The target is a DUF3455 domain-containing protein from Pseudomonadota: MRIHPTTRFATAGLAVSAAALLAACGSMSGPAGMAFSQAGLPASIQVPAGNRVALETVGKGEILYECRDKAGMPGQVEWTFVGPEARLMDRAGKQVGRYYGPPATWESSDGSKLTATQLAVAPSGPTSLPYQLVKANPAMGTGAMTGVTYIQRVALQGGVAPTTMACTASGKGQRVTVPYQADYIFWKAA

The starting design is a 63-residue minibinder: MKLTKEQQEKLIQFFISAVDYEVRQEYGDGPFFENPEEVKKKIADKFIKNYKAIREFVKEISE

Predicted structure:
Amino acid sequence: MRIHPTTRFATAGLAVSAAALLAACGSMSGPAGMAFSQAGLPASIQVPAGNRVALETVGKGEILYECRDKAGMPGQVEWTFVGPEARLMDRAGKQVGRYYGPPATWESSDGSKLTATQLAVAPSGPTSLPYQLVKANPAMGTGAMTGVTYIQRVALQGGVAPTTMACTASGKGQRVTVPYQADYIFWKAA
Amino acid sequence: MKLTKEQQEKLIQFFISAVDYEVRQEYGDGPFFENPEEVKKKIADKFIKNYKAIREFVKEISE
């Protein structure tokens, strides 16, 4: 029940675009050396009160896409998001983990790891993956991932499906990777 | 005035791109997380419903 005459599409599209732009401008991290603050992020992806930032990482790597049938659209194909393979670096540039899957898995270099449930996303821009909030499942192993409550994906660059290589019906099964970068902010109970 | 079949298809794909945008905003990385079959079904159902409505609308205005 989402499709109505043209008036709703036009109005909704304009409002969403304007809000996303304002939110994106307000989500920039502070100057170098400042602690991360979520205050400028879209409200829908902010971590609830009672949590503190435990680890800030820069995830850099690639997203794998595969040309597949488009769900619910017989005879159409699309680049389907399969998953990332990324290094997680701390703010000093030291690798402290990996992000990979499926399923979505954040693994510390100390061997502790976790999976999560996606709670919300929000627009970050037309050429980047959305902002994301996930609820961490209990970690496996003892280490940096132990007790993580939420992870945010912010400061996004790239990662959307390729626009310069077509997914066609004759090309089903073809795989491509696209580069991406995002900050992954790990939270724990305060 | 009648739209050609090519014009009708272009219009259908324009509306479908709006549904793609909404799906990205609602489900994000969806099937990548746990319960991928449930999420895939929800996405498929959204496209099935919207595609039917879009085709009916384009037919109606194309006289």

The site combines strands and loops. Binder helix 1 meets a largely nonpolar surface that includes target F81, Y99, A104, W106 and V134, alongside polar Q118, Q132 and R153. Helix 2 lies against the target loop from K70 to M73. All structures and binding effects described here are computed, not measured.

## Round 1

Binder D20 forms a salt bridge with target K70, close to the like-charged E78. Binder D29 touches target F81, hydrogen-bonds to Q118 and Q132, and pairs with R153. What happens when D20L and D29F make both hydrophobic?

Prediction: The variant ranks far worse, and no reliable pose emerges. Losing the salt bridges is a plausible cause, though the two effects cannot be separated.

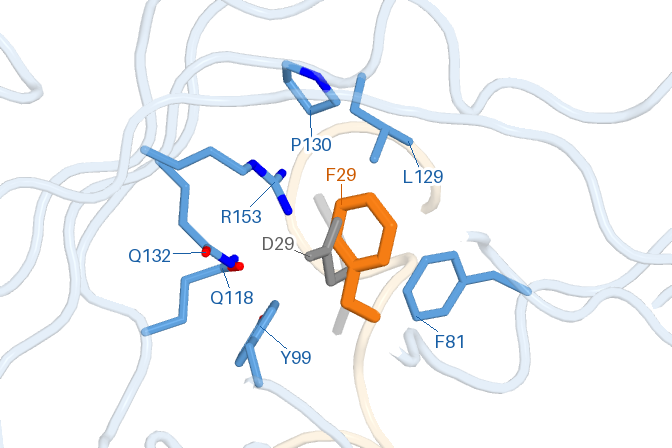
D29F, with the old side chain gray, the new one orange and target residues, including F81, Q132 and R153, blue. Here and below, any dashes link polar atoms that lie close in one sampled model; the text counts only contacts that most of the models share.

## Round 2

Binder I16 rests on target M73, while binder F32 lies against target F81, Y99 and their neighbors, with a backbone hydrogen bond to A104. How do I16V and F32V fare?

Prediction: The pair is predicted to be damaging, and the binder's placement becomes uncertain. Valine may be too short to cover the same surfaces.

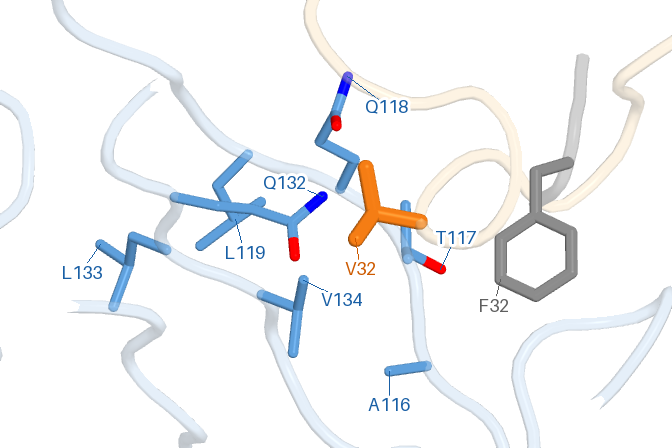
F32V laid onto the earlier design's pose, near target A116, Q118 and V134.

## Round 3

Binder K40, in helix 2, has no lasting contact with the target. Does K40H matter?

Prediction: The design ranks worse and has no dependable pose. The contacts do not explain why.

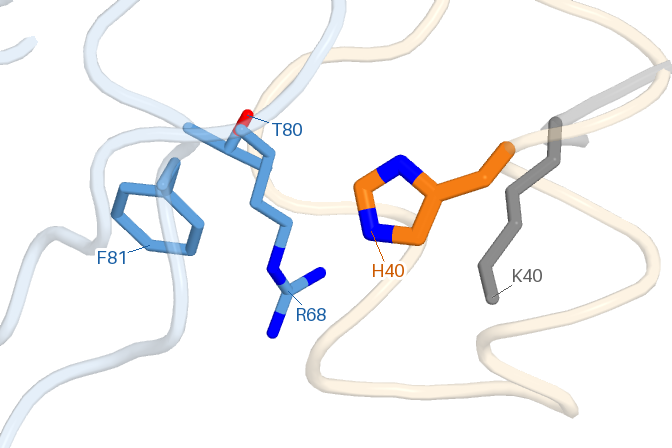
K40H with target R68, T80 and F81.

## Round 4

Binder Q13 grazes target Q76, and binder I54 has no steady partner. Binder D29 and F32 both touch target F81, with D29 also pairing with target R153. What follows from Q13N, D29M, F32V and I54V?

Prediction: This variant is much less likely to bind, by the model, which cannot place it with confidence. Removing the charge at 29 and the ring at 32 may both contribute.

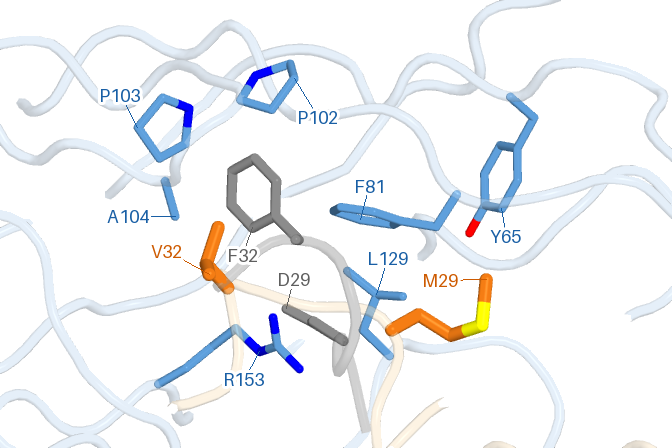
F32V and D29M with target F81, P102, A104 and R153.

## Round 5

Binder F33 sits among target A104, W106, A116, Q118, Q132 and V134. What does F33S do?

Prediction: It is predicted to be severely damaging, leaving no settled pose. A small, polar serine probably leaves this mostly hydrophobic patch uncovered, with nothing elsewhere to compensate. The starting design remains the current lead.

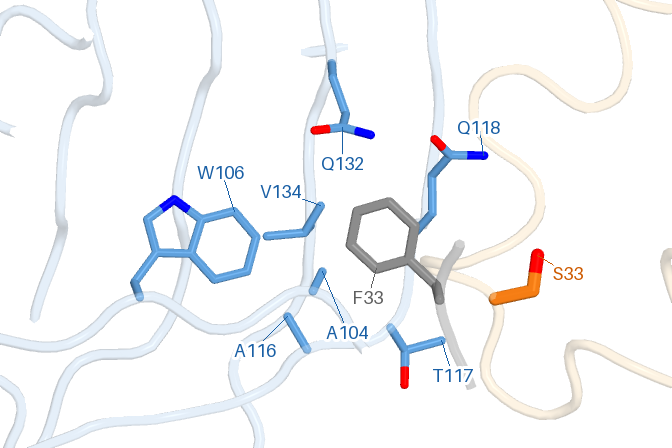
F33S laid onto the earlier design's pose, near target A104, W106 and V134.

## Round 6

Binder F33 covers the patch around target W106, and binder F47 leans on target K70, G72 and M73. How does the design respond to F33Q with F47R?

Prediction: It ranks better and becomes the current lead. Q33 only brushes target Q118. R47 keeps contact with target M73 and the like-charged K70, adding a salt bridge to E78 and a hydrogen bond to the A71 backbone.

Elsewhere, binder Y51 gains a hydrogen bond to target K70, and binder D20 no longer sits near target E78. Binder I16 loses target M73, and binder D29 its bond to target Q118. Arginine's polar contacts plausibly outweigh the packing lost at 33, though neither substitution is tested alone.

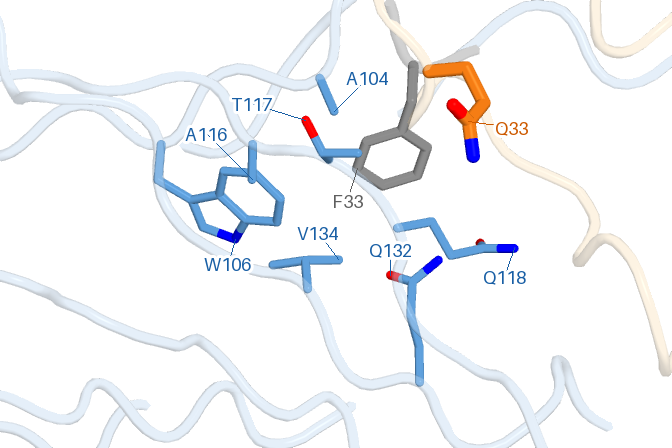
F33Q with target W106, Q118 and V134.

## Round 7

Binder F14 makes no regular contact, while binder R47 pairs with target E78 and holds the K70 loop. What is the effect of F14K and R47Q?

Prediction: The variant is expected to be a much weaker binder, with no clear pose. Glutamine cannot keep the salt bridge, and lysine at 14 might disturb the binder's own packing.

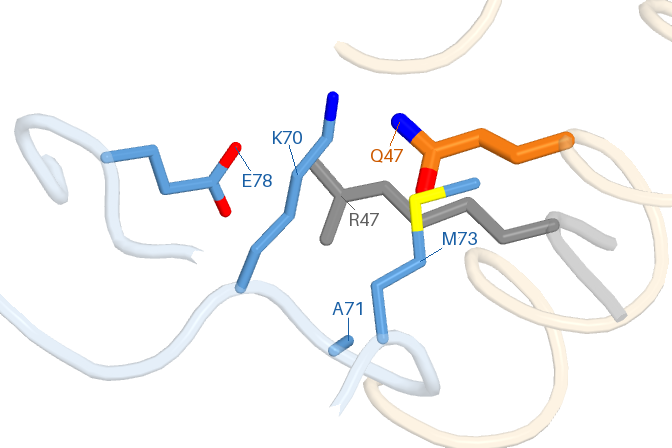
R47Q with target K70, A71, M73 and E78.

## Round 8

Binder Y27 has a backbone hydrogen bond with target Q118, and binder F32 now touches target Y99 and A104. Where do Y27N and F32I leave the design?

Prediction: The modelled interaction gets weaker. N27 has no stable partner, and I32 shifts to target F81 and P102. Binder Y21 gains a hydrogen bond to the target G125 backbone and binder Q25 meets target P130, apparently too little to offset the losses.

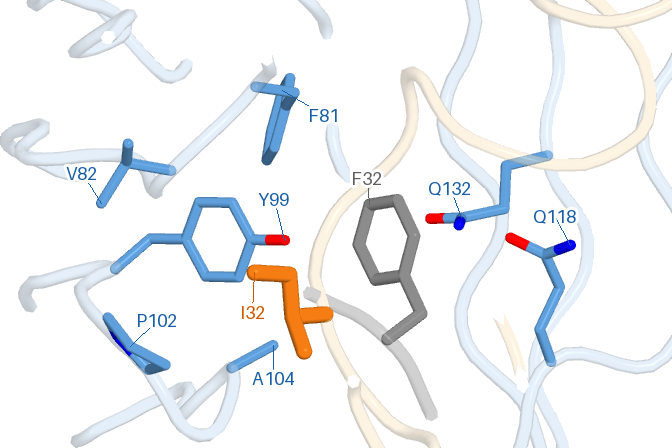
F32I with target F81, Y99, P102 and A104.

## Round 9

Binder P31 only skims target F81. What comes of P31V?

Prediction: The substitution is predicted to be tolerated, ranking about the same, and is not kept. V31 nestles against target F81, P102 and A104, so added contact need not improve a design.

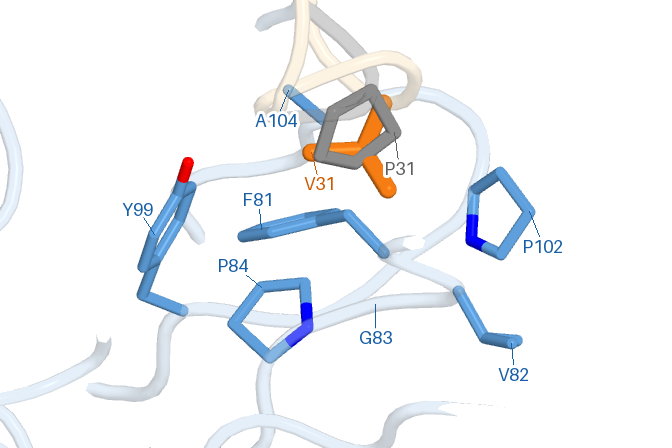
P31V with target F81, P102 and A104.

## Round 10

In the current lead, binder K40 rests against target A71. How does K40I compare?

Prediction: The modelled interaction is essentially unchanged, and the current lead stays. I40 hardly reaches target A71, suggesting that this contact contributes little.

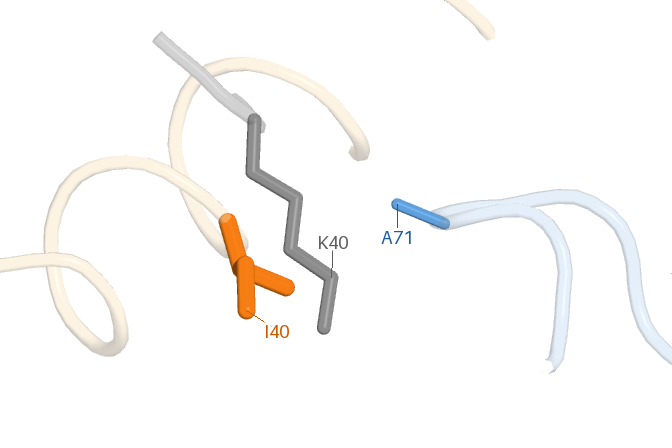
K40I beside target A71.

## Round 11

Binder Y27 bonds to target Q118, P31 grazes target F81, A44 touches target A71, and R47 pairs with target E78. What if Y27S, P31V, A44Q and R47E come together?

Prediction: The combination ranks far worse and cannot be placed reliably. Since P31V alone is tolerated, suspicion falls on the others, especially the charge reversal at 47, which could repel target E78.

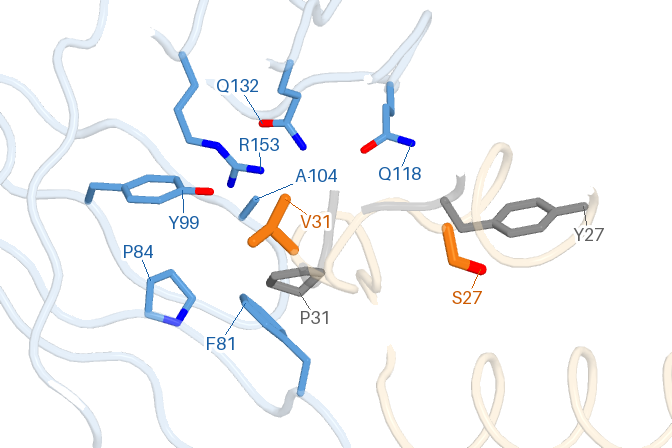
P31V and Y27S with target F81, A104 and Q118.

## Round 12

Binder I16 no longer has a steady target contact. What does the bulkier I16W bring?

Prediction: By the model, binding becomes much less likely, and the pose is unresolved. Lost contacts cannot explain this, but tryptophan may crowd the binder's helices or the nearby target loop.

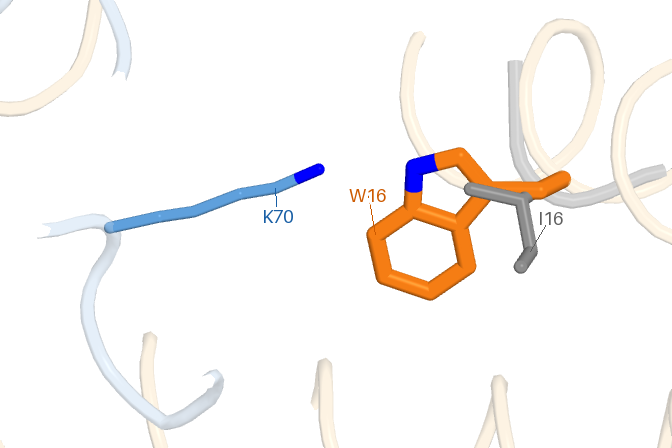
I16W laid onto the earlier design's pose, near target K70.

## Round 13

Binder G30, in helix 1, also lacks a consistent partner. Does G30L make a difference?

Prediction: It is predicted to be advantageous and joins the current lead. L30 makes no steady contact either. Leucine favors helices more than glycine does, so it may stabilize this segment.

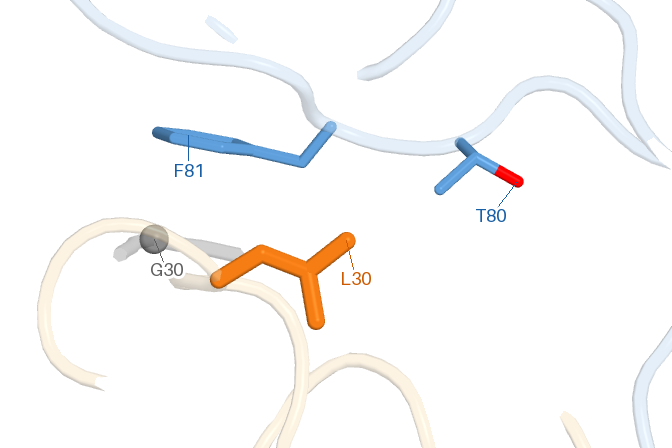
G30L with target T80 and F81.

## Round 14

Binder R47 engages target E78 and the K70 loop, where binder I48 touches target G72. How do R47G and I48M turn out?

Prediction: A far weaker binder is expected, without a trustworthy pose. Glycine removes the side chain that made the salt bridge and may loosen helix 2. Methionine's share is unknown.

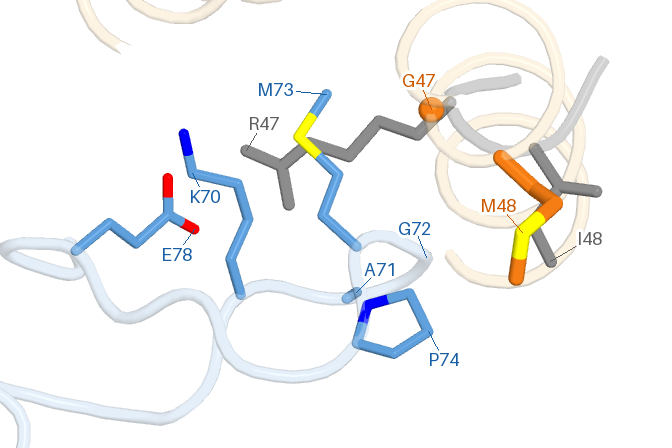
R47G and I48M with target K70, G72, M73 and E78.

## Round 15

In the current lead, binder F32 touches target A104 and binder Q33 has no steady partner. Binder A44 rests on target A71, which binder K40 just grazes. What results from F32Q, Q33F, K40H and A44S?

Prediction: The modelled interaction gets stronger, and all four substitutions enter the current lead. F33 again covers the patch around target W106 and V134. Q32 lies against target F81, P84, P102 and A104, hydrogen-bonding to Y99 and, backbone to backbone, to A104. H40 touches target A71, S44 bonds to the target G72 backbone, and binder Q25 reaches target P130.

The restored ring and new hydrogen bonds probably help, but no single substitution can be credited. K40H alone ranks worse in the starting design, so its effect may be masked or depend on context.

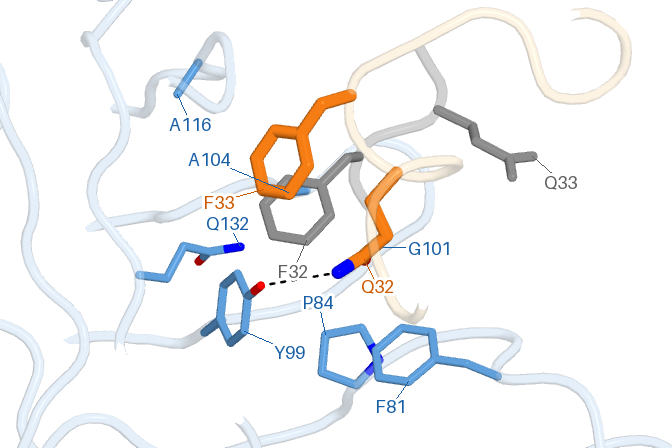
F32Q and Q33F with target F81, Y99, A104 and A116.

## Round 16

Binder D29 touches target F81, bonds to Q132 and pairs with R153, while binder F33 covers the target W106 patch. What do D29T and F33V do?

Prediction: They are predicted to be highly damaging and are not kept. T29 touches target F81 and P130 without the polar bonds, and V33 reaches only target A104 and A116. Binder Q32 loses packing against target P84 and A104, although binder S44 gains contact with target A71. The missing charge and smaller hydrophobic side chain are the likely causes.

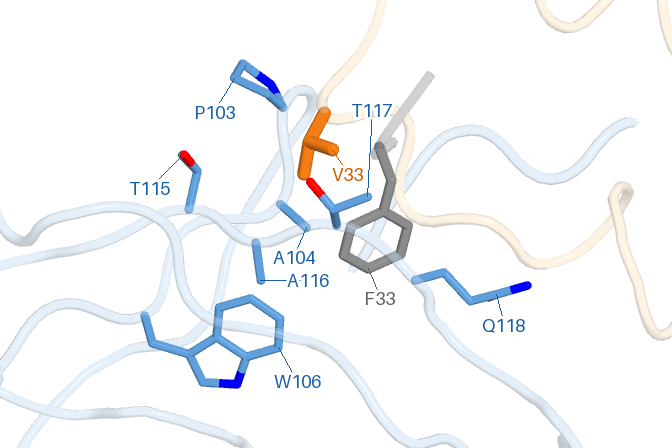
F33V with target A104, W106 and A116.

## The resulting design

The best design comes from round 15 and ranks far better than the start: MKLTKEQQEKLIQFFISAVDYEVRQEYGDLPQFENPEEVHKKISDKRIKNYKAIREFVKEISE

It carries G30L, F32Q, K40H, A44S and F47R. Its interface is confidently predicted, with binder L30 now resting on target Q118.

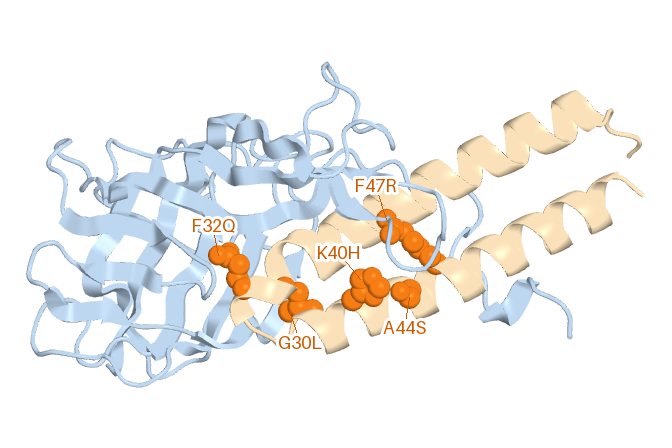
The whole final complex, with the target pale blue, the binder pale orange and side chains that differ from the start as orange spheres.

## What does this target want from a binder?

On binder helix 1, the predictions favor phenylalanine at 33 for the patch around target W106, and aspartate at 29 for target R153 and Q132. Position 32 accommodates phenylalanine or glutamine near target Y99 and A104. Leucine is preferred to glycine at 30, and binder D20 retains its salt bridge to target K70.

On helix 2, they favor arginine at 47, which reaches target E78 and the A71 backbone. Binder S44, I48 and Y51 add hydrogen bonds and packing along the same target loop.

They disfavor small side chains at 33, tryptophan at 16, and combinations that remove the charge at 29, replace R47, or put valine or isoleucine at 32. Most of these preferences come from grouped substitutions, so the role of each position remains an inference.